Minibinder variants against a carbohydrate esterase 2 N-terminal domain-containing protein

The target is a carbohydrate esterase 2 N-terminal domain-containing protein from Xanthomonadales.

Target sequence: MTFVITQNQTGPLPLKIPFTAPISGDVTIAFSGTCWSSTVNNPGGVEVFLDGKSLGKALLFFNNTTQHQALPTQFFAVNLGEGQHTITLQAISSTVLSDRNDFFSLWIVD

Starting binder sequence: SKREALREFKRVYREALALVDAGDLRAHERKARKARRVLERVERIPADSEELAKQEFDARLAFFMLQILYRRARRRQRRAASGGQ

Computed backbone of the complex, before any changes:
Amino acid sequence: MTFVITQNQTGPLPLKIPFTAPISGDVTIAFSGTCWSSTVNNPGGVEVFLDGKSLGKALLFFNNTTQHQALPTQFFAVNLGEGQHTITLQAISSTVLSDRNDFFSLWIVD
Amino acid sequence: SKREALREFKRVYREALALVDAGDLRAHERKARKARRVLERVERIPADSEELAKQEFDARLAFFMLQILYRRARRRQRRAASGGQ
Repeated sequence: MTFVITQNQTGPLPLKIPFTAPISGDVTIAFSGTCWSSTVNNPGGVEVFLDGKSLGKALLFFNNTTQHQALPTQFFAVNLGEGQHTITLQAISSTVLSDRNDFFSLWIVD
Repeated sequence: SKREALREFKRVYREALALVDAGDLRAHERKARKARRVLERVERIPADSEELAKQEFDARLAFFMLQILYRRARRRQRRAASGGQ
């Protein structure tokens, strides 16, 4: 069972995605996206936050500076409280680039 | 109207939530089917404002989370019925 929070939302990062949880519950948040790099031979990626608290990172190793690359899909188990929430997607360093040709999706999965 | 359907969804949803919280899963199933039908009416009416589109998004999420709660409650009852061993 899946619920789409956002799908193929374009960059650039950071993105702030607000939503309201009408009840509390334990859920899984899934994250997918793309990014690219200004440098090579280094890791990079995107960090996912819920209400300012890091849920974790999707990481890549970058071998070139010319390609948008798919981030490994991440799944985060969270206890989602009732009320207003914001998911923030943020590049983990200044070498991680994104633009309108990068696409980000978030789901709730059960 | 979409606003009226959203208000009806909210009422039915709250009743269904109370039933799953109380562990009355048969009553919950009936009420959740009604909540689904009301939500389908909401979904058929185009949102003519960002406010109504957000309310529809929130209603769809509410129903999704209600289904999660139900499935977990049903699993707990099945485990208890199997002797808890």

Nothing was measured in the lab: the structures are computed, and each effect is judged from the predicted interface.

Design 1. Once L66W/I68R is in place, the binder is predicted to hold the target far more loosely. Both positions lie in binder helix 3, where Leu66 grazes target Ile23 and Ile68 rests against target Asp110. The variant cannot be placed reliably on the target. Either the bulky indole or the new charge could be responsible, and the starting design remains the parent sequence.

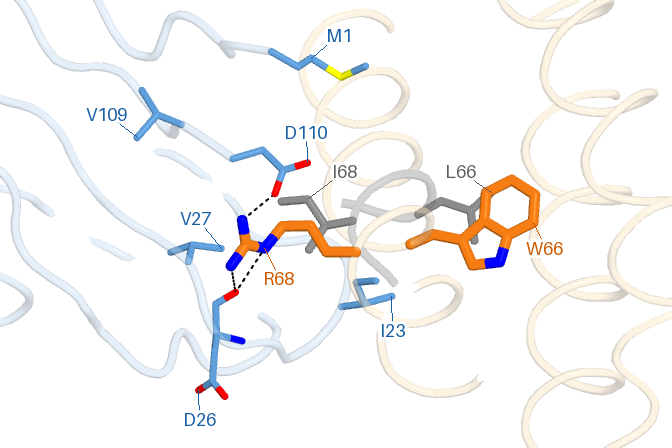
L66W/I68R near target Ile23, Asp26, Val27 and Asp110, with old side chains in gray, new ones in orange and target residues in blue. The close-ups each come from a single predicted structure, whose polar contacts are dashed; some don't hold up in repeat predictions, and the text doesn't count them.

Design 2. Against the target, the D21R/R72K form is predicted to perform better than the parent sequence. In binder helix 1, Asp21 has no lasting contact, whereas Arg21 just reaches target Ile23. In helix 3, Lys72 keeps the hydrogen bond that Arg72 makes to the backbone of target Asp26, but the salt bridge moves from target Asp110 to Asp26. Either change may account for the gain, and both are carried forward.

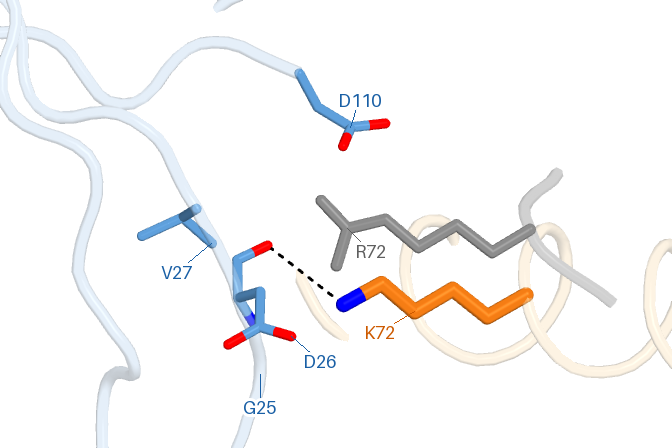
R72K with target Gly25, Asp26, Val27 and Asp110.

Design 3. Variant R60I, modelled against the target, shows a loss in affinity. Both arginine and isoleucine at this helix 3 position lie against target Phe3, so the contacts alone do not explain the loss. The long, flexible arginine may cover the aromatic ring better than a short, branched side chain. The binder keeps Arg60.

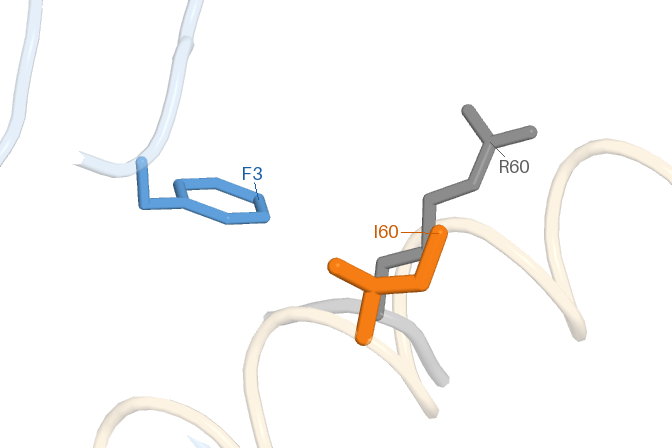
R60I beside target Phe3.

Design 4. With L69M, the binder is likely on par with the parent sequence in predicted binding. Leucine and methionine at this helix 3 position each only brush target Ile23, which suggests that so light a contact accepts either nonpolar side chain. The change is not kept.

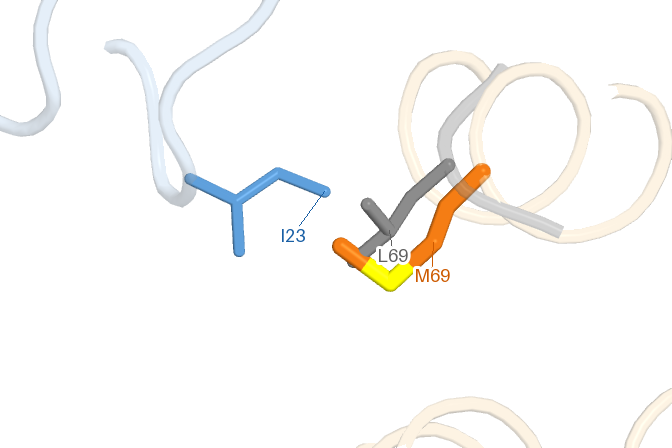
L69M beside target Ile23.

Design 5. When L61K is applied, binding is expected to weaken sharply. Binder Leu61, in helix 3, sits against the rings of Phe3 and Phe19, both on target strands. The lysine variant has no dependable bound arrangement, probably because burying a charge on this hydrophobic patch is costly. Leu61 stays.

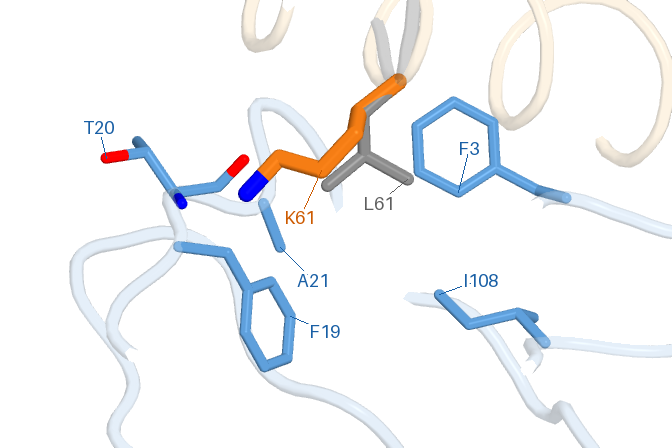
L61K laid onto the parent's pose, with target Phe3, Phe19, Thr20, Ala21 and Ile108.

Design 6. The I68D change seems to hurt predicted binding badly. Ile68 in binder helix 3 lies against target Asp110, and with aspartate there the binder's placement becomes uncertain. Repulsion between the carboxylates may contribute. Arginine also fares poorly here, though only alongside L66W, so the broader need may be for an uncharged packing surface. Ile68 is retained.

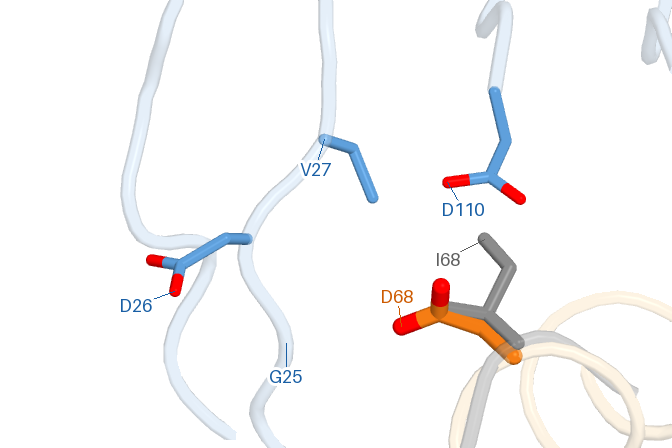
I68D laid onto the parent's pose, with target Gly25, Asp26, Val27 and Asp110.

Design 7. Once M65F is in place, the binder is predicted to hold the target more tightly. Met65 in binder helix 3 contacts target Ala21, Ile23 and Leu80, while Phe65 meets target Pro22, Ile23 and Val27. The rigid ring plausibly fits the nonpolar surface of this loop and the adjoining strand better. The gain comes even though binder Lys72 loses its salt bridge to target Asp26. This design becomes the parent sequence.

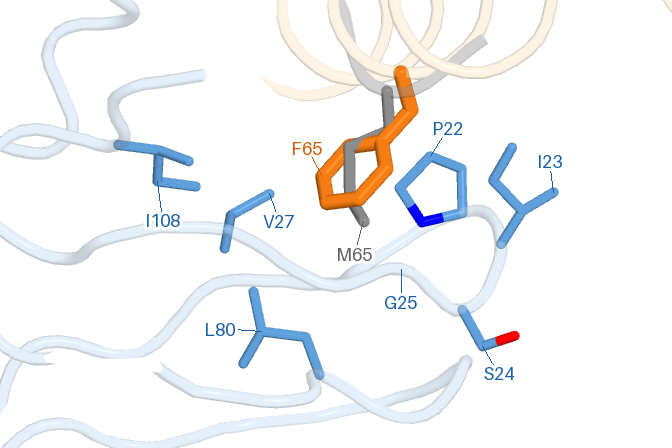
M65F among target Pro22, Ile23, Val27 and Leu80.

Design 8. Against the target, the K54Q/D58K form is predicted to perform worse than the parent sequence. Lys54 and Asp58, both in binder helix 3, each skim target Thr20. Gln54 makes no consistent contact, while Lys58 still skims the threonine. Such faint contacts say little about the cause, and the two effects cannot be separated. Neither change is kept.

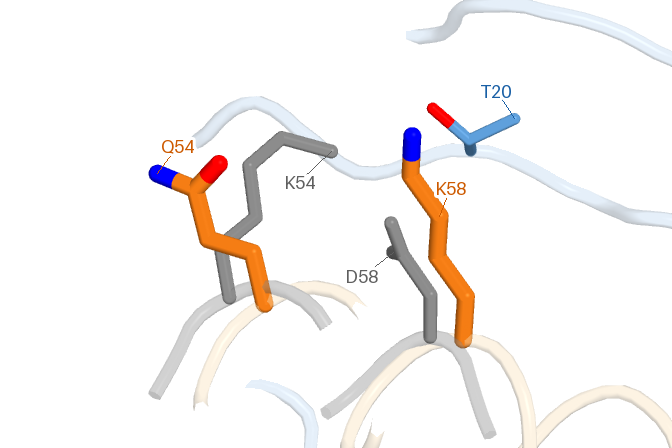
K54Q/D58K near target Thr20.

Design 9. Variant D58L, modelled against the target, shows a large loss in affinity. Binder Leu58 presses against target Thr20, which Asp58 only grazes, so closer contact does not ensure a better design. The carboxylate may matter through electrostatics or by keeping this spot solvated, which would also fit design 8, but the contacts do not establish this. Asp58 stays.

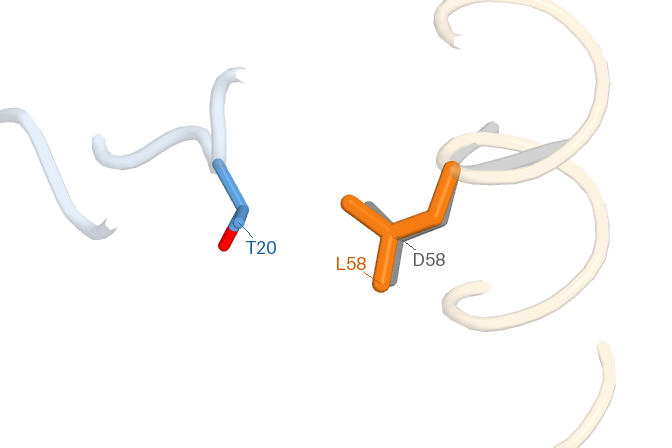
D58L beside target Thr20.

Design 10. With F57A, the design is expected to be a far poorer binder than the parent sequence. Phe57 in binder helix 3 spans target Phe3, Ile5 and Phe19, whereas alanine retains only a glancing contact with Phe3. A methyl group presumably leaves most of this hydrophobic strand surface uncovered. The parent sequence is unchanged.

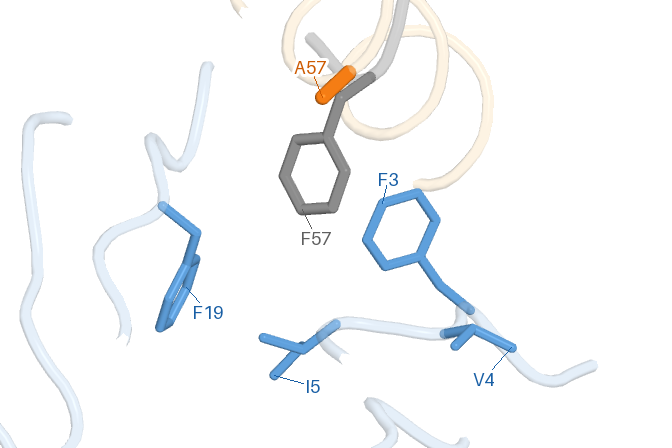
F57A with target Phe3, Val4, Ile5 and Phe19.

Design 11. When Q67F is applied, binding is expected to weaken. Glutamine and phenylalanine at this helix 3 position both rest on target Met1, but in the variant binder Arg71 loses its own contact with Met1. The ring may compete with the arginine, one helical turn away, for the same partner. The binder keeps Gln67.

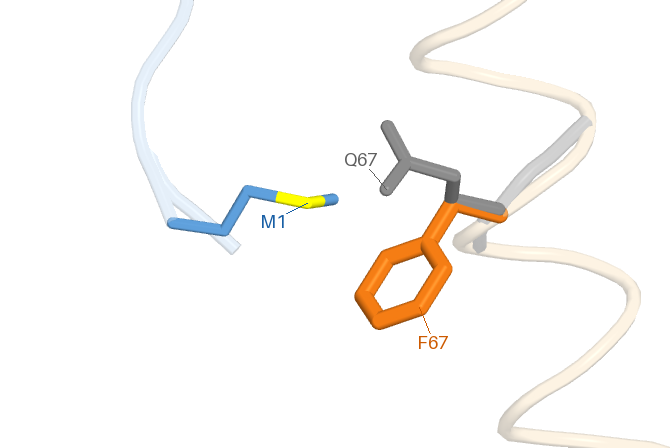
Q67F beside target Met1.

Design 12. The L61R change seems to hurt predicted binding severely. Where binder Leu61 nestles against target Phe3 and Phe19, arginine yields no trustworthy model of the complex. Together with the lysine result, this suggests that the site rejects a positive charge even on a long side chain. Leu61 is again retained.

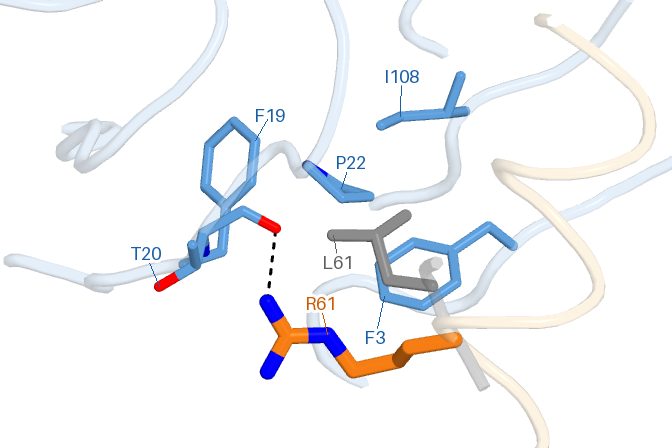
L61R laid onto the parent's pose, with target Phe3, Phe19, Thr20, Pro22 and Ile108.

Design 13. Once Y13W is in place, the binder is predicted to hold the target more tightly. Tyr13 in binder helix 1 only just reaches target Pro22 and Ile23, while Trp13 settles against both. The larger indole probably closes the gap to this loop and offers a broad face to its nonpolar side chains. The change joins the parent sequence.

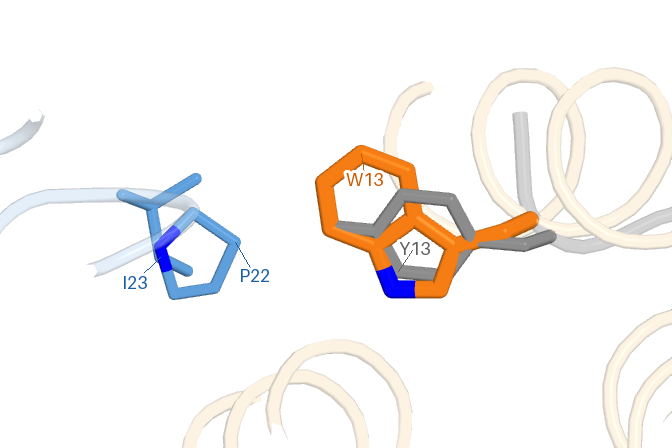
Y13W with target Pro22 and Ile23.

Design 14. Against the target, the I45A form is predicted to perform about as well as the parent sequence. Position 45 lies in a binder loop, and neither side chain makes a lasting contact with the target, which likely explains the indifference. The change is not carried forward.

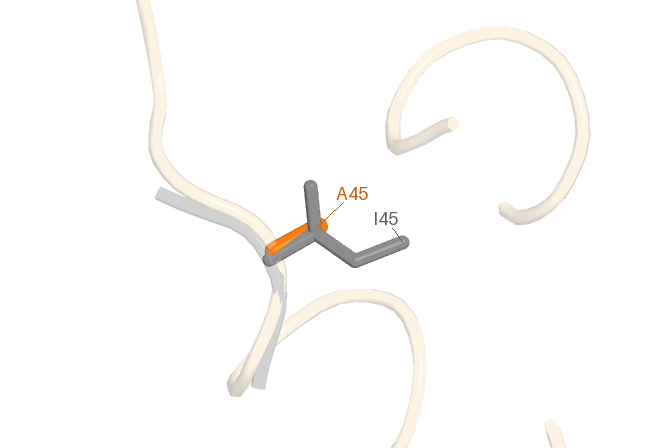
I45A, with no target residue close enough to be drawn.

Design 15. Variant W13V/D58N, modelled against the target, shows a large loss in affinity. Binder Val13 loses the contacts that Trp13 makes with target Pro22 and Ile23. Binder Asn58 lightly touches target Pro22 as well as Thr20, and binder Phe65 picks up target Leu80. Losing the indole is a plausible cause, but the other designs that replace Asp58 also fare worse, so either change may contribute. Neither is kept.

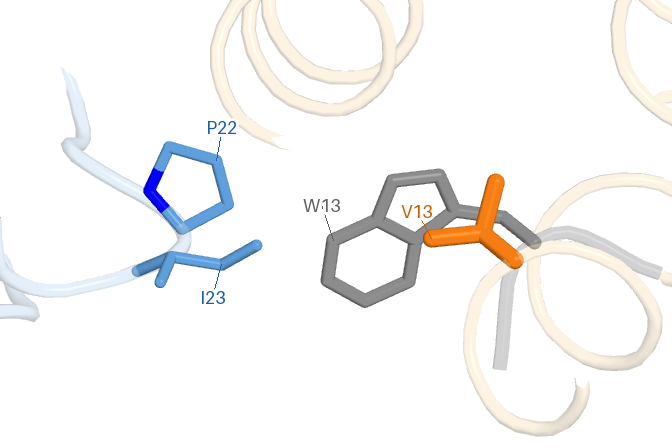
W13V with target Pro22 and Ile23.

Design 16. With F57L/F64W, the design is expected to be a far poorer binder than the parent sequence. Binder Leu57 keeps target Phe3 and Ile5 but no longer reaches Phe19. Further along helix 3, Phe64 covers target Met1, Thr2, Phe3 and Ile108. Trp64 retains these, adds target Val27, Val109 and Asp110, and hydrogen-bonds to the Thr2 backbone. Binder Asp58 also gains packing and hydrogen bonds with target Thr20. The lost Phe19 contact or crowding by the indole might outweigh these additions, but neither change is tested alone. Both are dropped.

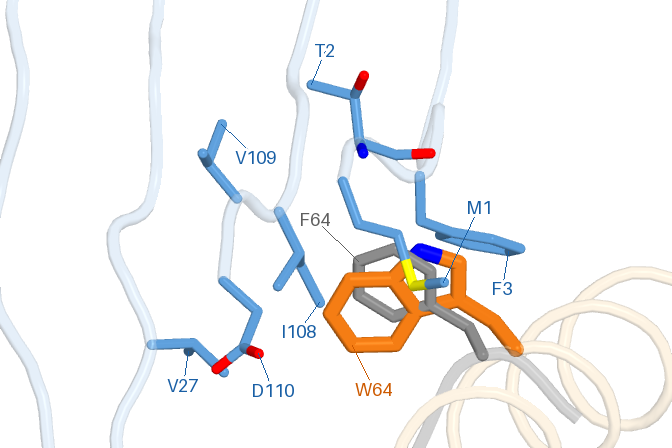
F64W among target Met1, Thr2, Phe3, Val27, Ile108, Val109 and Asp110.

The best sequence overall is design 13, which carries Y13W/D21R/M65F/R72K relative to the start. It is predicted to bind far better than the starting design, and its interface is modelled with confidence.

Final binder sequence: SKREALREFKRVWREALALVRAGDLRAHERKARKARRVLERVERIPADSEELAKQEFDARLAFFFLQILYRKARRRQRRAASGGQ

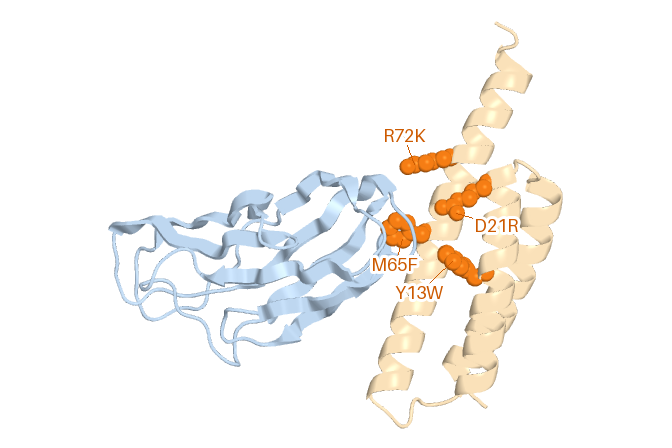
The whole final complex, with the target in pale blue, the binder in pale orange and side chains that differ from the start as orange spheres.

The predictions favor a binder that lays a mostly hydrophobic face of helix 3 across the target's strands and the neighboring loop. On the strands, they favor binder Phe57 over target Phe3, Ile5 and Phe19, a nonpolar Leu61 against target Phe3, and Phe64 over target Met1 to Phe3 and Ile108. At the target's Pro22 and Ile23 loop, they favor large aromatics, with binder Trp13 and Phe65 each helping as a single change and binder Leu17, Ala62 and Leu69 completing the nonpolar cover.

Around this core, the predictions favor keeping binder Arg60 on target Phe3, binder Gln67 and Arg71 on target Met1, binder Ile68 on target Asp110, and an aspartate at binder position 58. Binder Arg21 and Lys72 are supported only as a pair, and neither is among the final design's main contacts. The changes to avoid are a positive charge at binder position 61, an acid and possibly any charge at 68, a small side chain at 57, leucine at 58, isoleucine at 60 and phenylalanine at 67.